Client: This site mixes acidic side chains with small hydrophobic ones and exposed backbone, so a binder has to reconcile charge, shape and hydrogen bonding. The target is a winged helix DNA-binding protein from Actinomycetes, possibly just one domain, and the binder is a nanobody.

Target: MSDPHPTVGLDDTVHQRTRLGILALLRSGVSMEFGALRDTLHLTDGNLNRHIKVLDEAGLIEGSRTTGRGRPRTWFTITEAGRAALDTELTALRALIAAAEE

Starting nanobody: QVQLVESGGGLVQAGGSLRLSCAASGRTSSITVMGWFRRAPGKEREFVATIVWSNDKTFYTDSVKGRFTISRDHAKNTVSLQMNSLRPEDTAVYYCAAKVRFDDGDTYKKFKYWGQGTRVTVSA

Predicted complex (target, then binder):
């Protein structure tokens, strides 16, 4: 086998179960609130916060806070870099699926 | 509070190379990501490449992968874009941008500070 295996192209910032799920949910440019992400992905607050921090520090998502009468809410959106990184990951995953189906 | 100054634009023939540079000054300790965006005539500004300030992780738009390399200068707050194998469709004004920590309420400002732009023209 002279060409690299498809998994060589996977990105360790994106290729993690939770972070991949976060990016996929946000891919369209939709804004999602922290609790909505947590509940959709069946996570604890701590686990979600850990992965959000990794994605934010990598520049793949951005967040904002809203304030009001209740608890402050934090909302997240994917960045252009985040969408590009996710799309690269999906291309690598498609190649892996194709290889496994041969 | 962060000023970004681009340099290195110019006219080059297809297949040629060019190196852009962006110097950041002011309150640079808040920068988390720097990158390059471009605007071709009649088109919207698009993402080209970013580099994460803490660990040098890079991301590229598909059309420039393998041709462009973003890097930073360890001696200063400078990011560079090495552009090889240039094509006429790379013709654009190239902008340097910086992302800062997200502890304000602004949902658009993923890249808060922008340079004035430097023109790159790639002739056939």
């Amino acid at each position: 086998m002279s060409d690299p295996h498809p998994t060589v192209g996977l990105d360790d910032t994106v290729h993690q179960r939770t972070r991949l799920g976060i990016l996929a949910l946000l891919r369209s440019g939709v804004s999602m609130e922290f609790g909505a992400l947590r509940d959709t992905l069946h996570l604890t607050d701590g686990n979600l916060n850990r992965h959000i921090k990794v994605l934010d520090e990598a520049g793949l998502i951005e967040g904002s806070r809203t304030t009001g009468r209740g608890r402050p809410r934090t909302w997240f959106t994917i960045t252009e870099a985040g969408r590009a990184a996710l799309d690269t990951e999906l291309t690598a995953l498609r190649a892996l699926i194709a290889a496994a189906e041969e | 509070q962060v000023q970004l100054v681009e340099s290195g634009g110019g006219l080059v023939q297809a297949g040629g190379s060019l190196r852009l540079s962006c110097a950041a000054s002011g309150r640079t300790s808040s920068i988390t990501v720097m990158g390059w965006f471009r605007r071709a005539p009649g088109k919207e500004r698009e993402f080209v490449a970013t580099i994460v300030w803490s660990n040098d992780k890079t991301f590229y738009t598909d059309s420039v992968k393998g041709r462009f390399t973003i890097s930073r200068d360890h001696a200063k707050n400078t990011v560079s874009l090495q552009m090889n194998s240039l094509r006429p469709e790379d013709t654009a004004v190239y902008y340097c941008a910086a992302k800062v920590r997200f502890d304000d309420g602004d949902t658009y400002k993923k890249f808060k500070y922008w340079g004035q732009g430097t023109r790159v023209t790639v002739s056939a």

Consultant: Every structure and binding change here is computed, with no measurement to confirm it. Numbering runs sequentially along each chain, without an antibody scheme.

Initially, the binder's framework Phe47 rests on target Glu80, Ala81 and Ala84, and its Lys65 hydrogen-bonds to target Thr88. The CDR2 and CDR3 loops supply the other main contacts.

Client: What happens with Phe59→Ile in CDR2, plus Phe102→Tyr and Asp104→Lys in CDR3?

Consultant: Predicted binding is about the same, so the start stays. Ile59 keeps target Ala85 but trades Leu60 for Ala81. Tyr102 loses the contact with target Gly63, and neither residue at 104 engages the target.

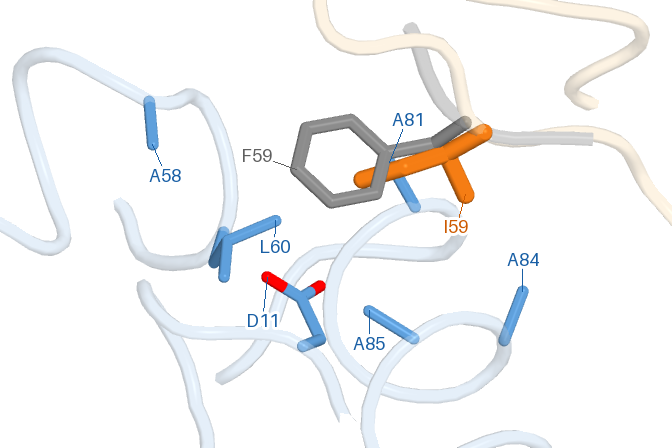
Phe59→Ile near target Leu60, Ala81 and Ala85, with the old side chain gray, the new one orange and target residues blue. Only one of the repeated predictions is pictured each time, with dashes for its possible hydrogen bonds; the text counts only contacts that most of the models share.

Client: And Val33→Met in CDR1, with Phe102→Met and Gly105→Trp in CDR3?

Consultant: This mutant comes out far behind in the prediction. Val33 and Gly105 only grazed the target, and the mutant cannot be placed reliably. Added bulk may be responsible, but no single replacement can be blamed.

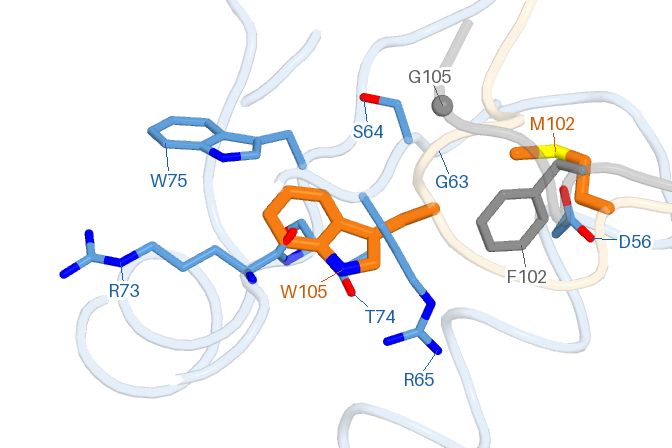
Gly105→Trp and Phe102→Met, overlaid on the earlier pose, near target Gly63 and Arg65.

Client: What about Lys99→Arg in CDR3?

Consultant: It is predicted to improve binding and becomes the best design so far. Like lysine, arginine forms a salt bridge with target Asp56 and lies against Gly59. Its guanidinium group has more hydrogen-bond donors, and new bonds to the backbone of target Asp56 and Ile61 probably explain the gain.

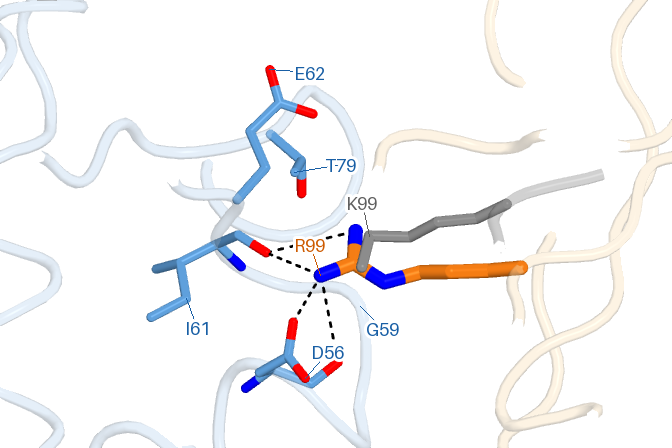
Lys99→Arg with target Asp56, Gly59 and Ile61.

Client: Building on that, Thr107→Ile in CDR3?

Consultant: The prediction is level, so threonine stays. It only brushes target Gly63, and isoleucine finds no lasting contact for its extra hydrophobic surface.

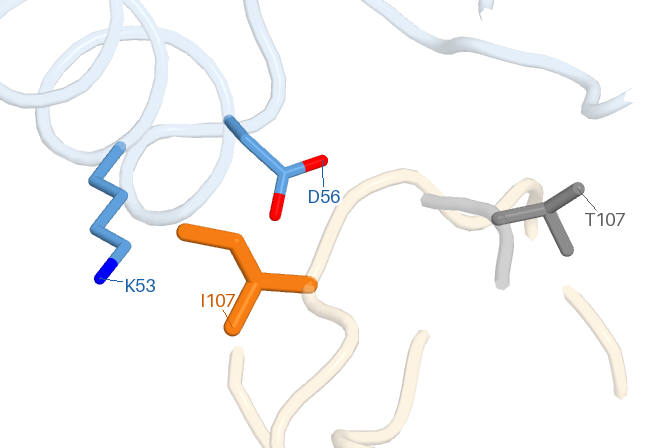
Thr107→Ile, with the old binder overlaid on the new pose, near target Lys53 and Asp56.

Client: And Thr107→Gln?

Consultant: Predicted binding hardly moves, and the replacement is dropped. The longer glutamine reaches target Arg65, but that contact apparently adds little.

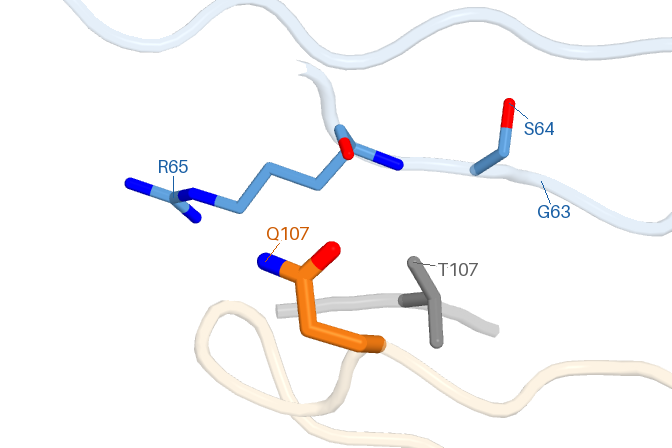
Thr107→Gln beside target Gly63, Ser64 and Arg65.

Client: What does Arg99→Asp do?

Consultant: It is predicted to impair binding severely. All of arginine's contacts vanish, and the short carboxylate is probably repelled by target Asp56. Binder Lys110 takes up a salt bridge and a backbone hydrogen bond with that residue, without making up the loss.

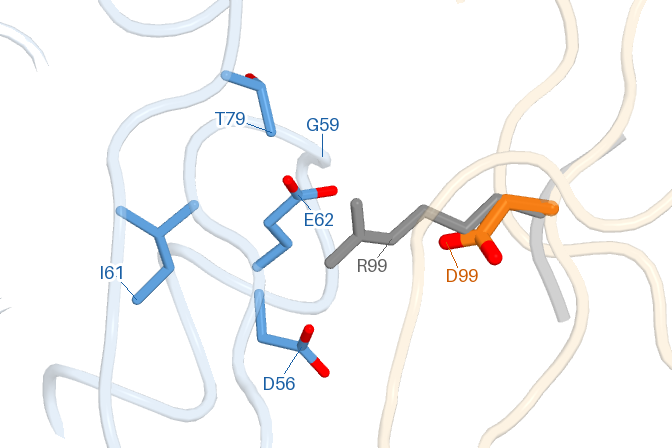
Arg99→Asp with target Asp56, Gly59 and Ile61.

Client: How about Thr32→Phe in CDR1?

Consultant: The prediction puts it behind. Threonine skims target Glu57, while the ring presses against it, and binder Phe47 gains a backbone hydrogen bond to target Glu80. Covering a carboxylate with a nonpolar ring may cost more than those contacts return.

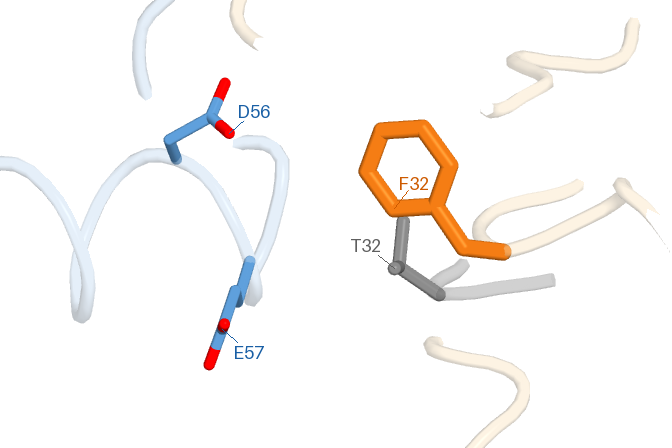
Thr32→Phe beside target Asp56 and Glu57.

Client: Suppose CDR3 takes Arg99→Lys, Gly105→Phe and Asp106→Val together?

Consultant: Predicted binding falls sharply. No dependable pose emerges. Giving up arginine's backbone bonds plausibly contributes, but the other replacements could also disturb the loop, although Gly105 had no stable contact and Asp106 only grazed target Ser64.

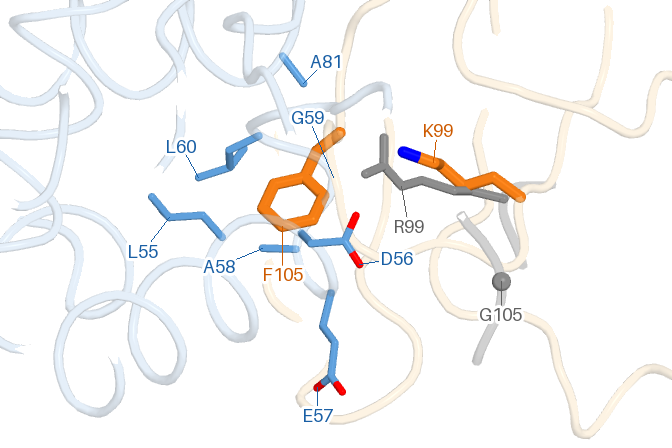
Arg99→Lys and Gly105→Phe, overlaid on the earlier pose, near target Asp56 and Gly59.

Client: What about the binder's own Asp56→Gly in CDR2, with Phe102→Ser and Lys109→Gly in CDR3?

Consultant: This mutant comes out ahead in the prediction, and all three replacements join Arg99. None of the outgoing residues held a steady contact in the preceding design. Gly109 now makes a backbone hydrogen bond to target Asp56, and binder Phe47 makes one to target Glu80, while binder Lys110 leaves target Glu62.

Glycine may let the loop settle closer, and removing an acid may suit this acidic surface, but the contributions cannot be separated.

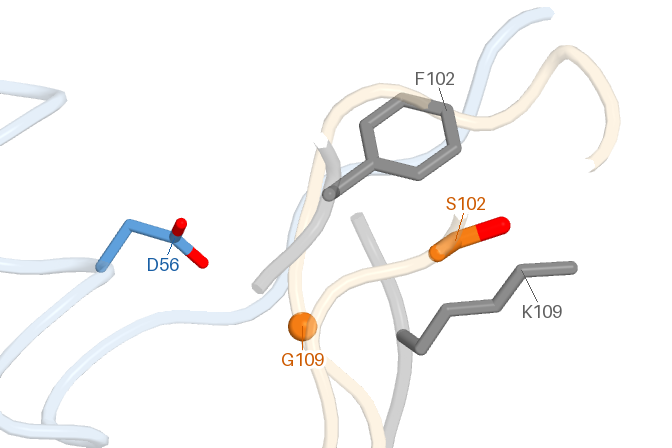
Lys109→Gly and Phe102→Ser with target Asp56.

Client: And Val33→His, Lys57→Thr and Tyr108→His, one in each CDR?

Consultant: Together they are predicted to impair binding greatly. Previously, Val33 skimmed target Glu57 through Gly59, Lys57 paired with target Asp11, and Tyr108 covered target Ile52, Asp56, Gly63, Thr74 and Phe76. The mutant has no trustworthy pose, so lost charge pairing and packing are only likely explanations.

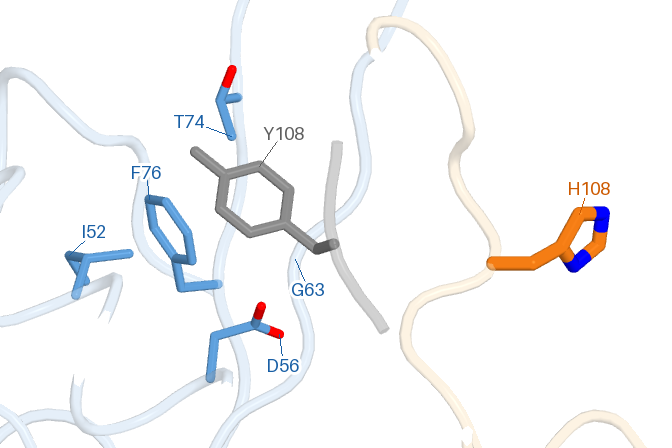
Tyr108→His, overlaid on the earlier pose, near target Ile52, Thr74 and Phe76.

Client: How does Thr32→Arg fare?

Consultant: It roughly ties in the prediction and is not kept. A glancing contact with target Glu57 becomes a salt bridge, but binder Tyr108 loses target Ile52, so the effects may cancel.

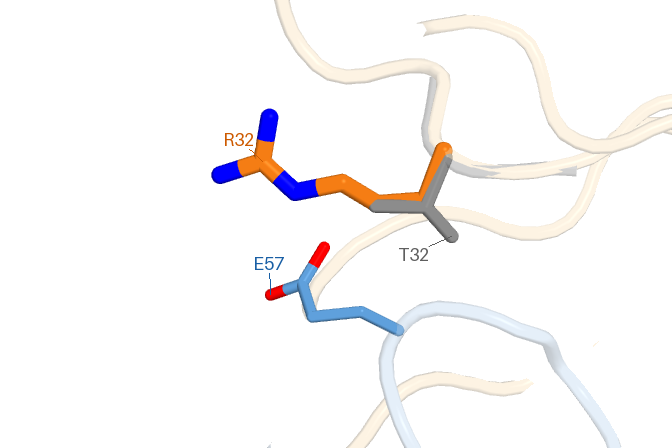
Thr32→Arg beside target Glu57.

Client: What if Thr32→Arg comes with Tyr108→Met and Lys110→Gln in CDR3?

Consultant: That combination comes out behind in the prediction. Met108 keeps target Asp56 and Gly63 but loses Ile52, Thr74 and Phe76, while Arg32 and Gln110 scarcely reach the target. Binder Arg101 loses its salt bridge to target Glu57, though binder Phe59 gains target Ala58. Reduced packing and charge pairing could both matter.

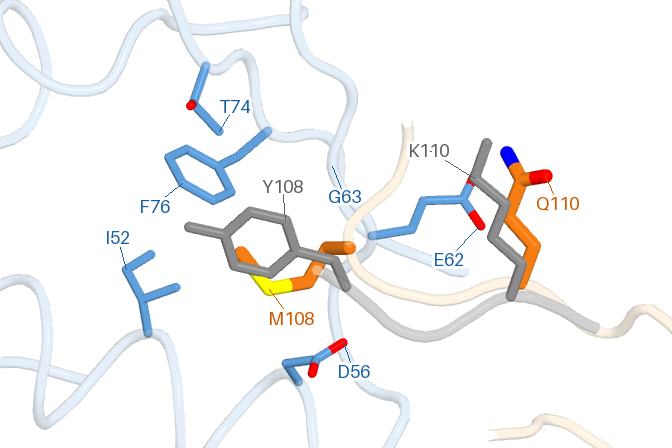
Tyr108→Met and Lys110→Gln near target Ile52, Glu62 and Phe76.

Client: What about Val52→Thr in CDR2?

Consultant: It is predicted to impair binding. Valine sits against target Ala58, whereas threonine only brushes it and Glu57. The two are similar in size, which suggests that a hydroxyl is a poor substitute for a methyl at this nonpolar contact.

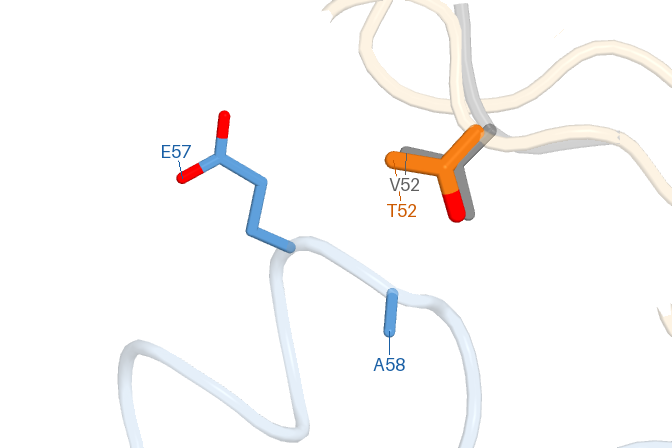
Val52→Thr beside target Glu57 and Ala58.

Client: And Phe59→Tyr?

Consultant: Tyrosine is predicted to improve binding and is carried forward. The ring still lies on target Leu60 and Ala85, while the added hydroxyl hydrogen-bonds to target Asp11, against which binder Lys57 now also packs. The benefit probably comes from adding a polar bond without sacrificing hydrophobic contact.

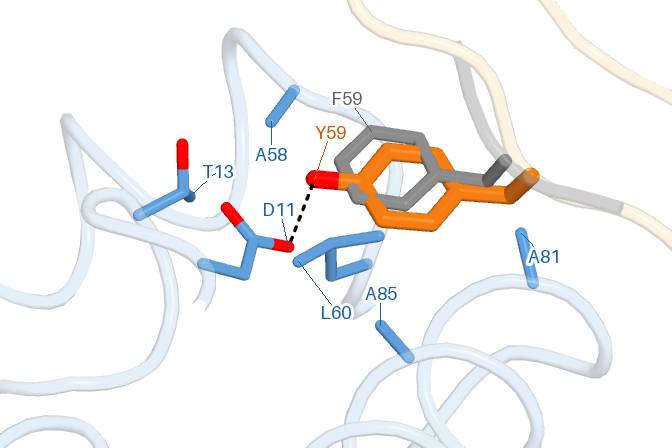
Phe59→Tyr with target Asp11, Leu60 and Ala85.

Client: What does Tyr108→Leu do?

Consultant: The prediction is essentially unchanged, so tyrosine stays. Leucine covers much the same target patch, exchanging Thr74 for Ile61 and Glu62, and binder Asp106 meets target Arg65. Hydrophobic coverage seems to matter more here than aromaticity.

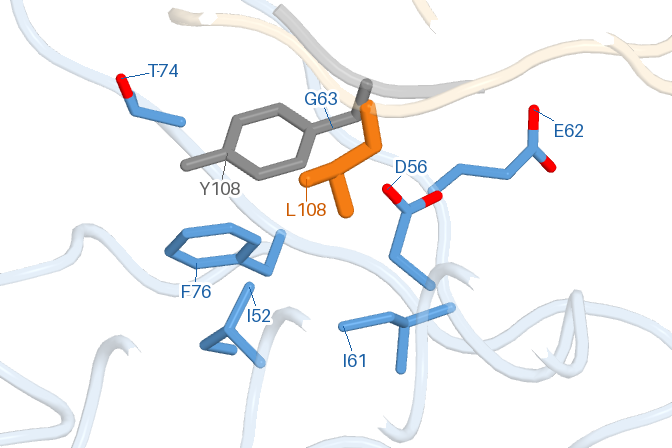
Tyr108→Leu among target Ile52, Ile61, Thr74 and Phe76.

Client: How about Val52→Phe?

Consultant: It comes out far behind in the prediction. The ring touches target Glu57 as well as Ala58, but binder Lys57 loses its salt bridge to target Asp11. The extra bulk may push CDR2 out of position.

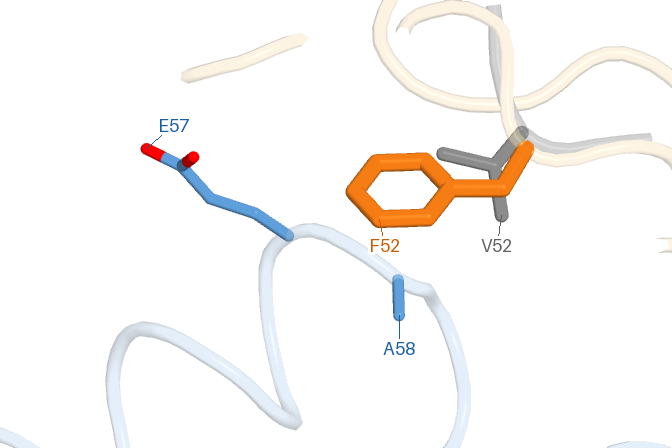
Val52→Phe beside target Glu57 and Ala58.

Client: And Arg101→Tyr in CDR3?

Consultant: Predicted binding holds steady, and arginine is retained. Its salt bridge with target Glu57 gives way to packing against the same residue, so that charge pair appears replaceable.

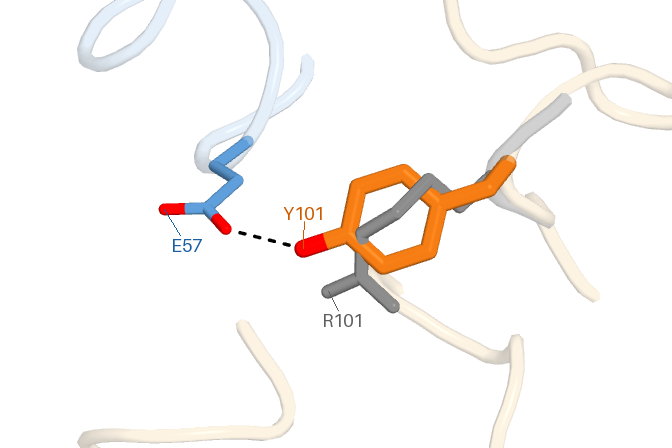
Arg101→Tyr beside target Glu57.

Client: What happens with Tyr59→Ser?

Consultant: It is predicted to impair binding heavily. Serine touches only target Ala81, losing the hydrogen bond to Asp11 and the packing on Leu60 and Ala85. It has a hydroxyl too, but presumably lacks the ring's reach and surface.

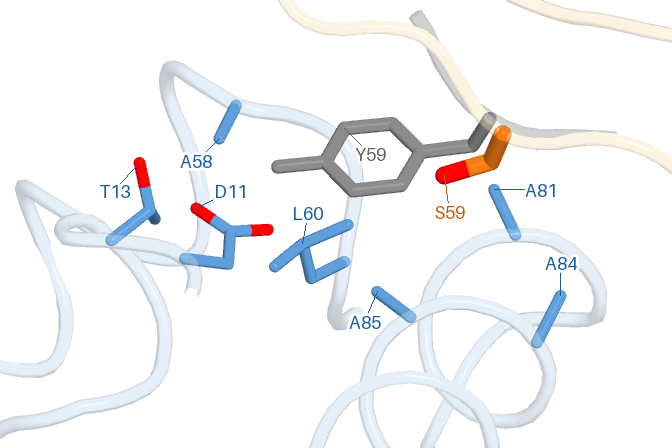
Tyr59→Ser with target Asp11, Leu60, Ala81 and Ala85.

Client: Which design is best overall?

Consultant: The one combining Asp56→Gly, Phe59→Tyr, Lys99→Arg, Phe102→Ser and Lys109→Gly, which comes out far ahead of the start in the prediction and has a confidently modelled interface.

Its sequence: QVQLVESGGGLVQAGGSLRLSCAASGRTSSITVMGWFRRAPGKEREFVATIVWSNGKTYYTDSVKGRFTISRDHAKNTVSLQMNSLRPEDTAVYYCAARVRSDDGDTYGKFKYWGQGTRVTVSA

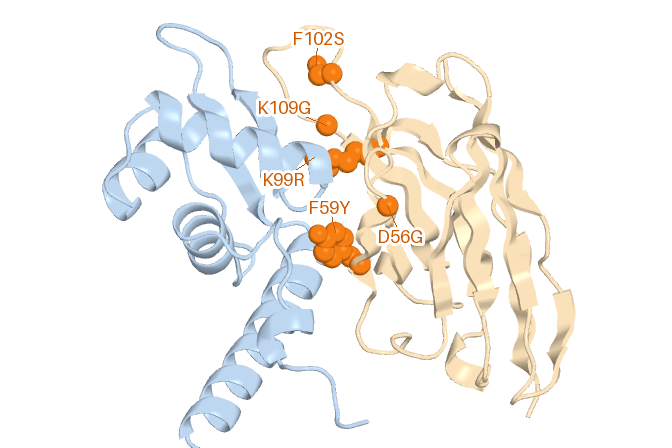
The final complex, with the target pale blue, the binder pale orange and side chains that differ from the start as orange spheres.

Client: So what does this target want from a binder?

Consultant: The predictions favor side chains that pack and make polar bonds at once: arginine at binder position 99 for target Asp56 and the nearby backbone, and tyrosine at 59 for target Leu60, Ala85 and Asp11. They also favor small, nonpolar valine at 52 against target Ala58, and tyrosine or leucine at 108 over target Ile52 and Phe76. Around these, the preferred model has binder Lys57, Phe47, Lys65 and Gly109 meeting target Asp11, Glu80, Thr88 and Asp56, respectively.

Binder positions 101 and 107 tolerate the replacements tried. The predictions disfavor an acid at 99, serine at 59, a polar or bulky residue at 52, and phenylalanine at 32. Larger residues at 33 and 105 are suspect too, though they appear only alongside other replacements.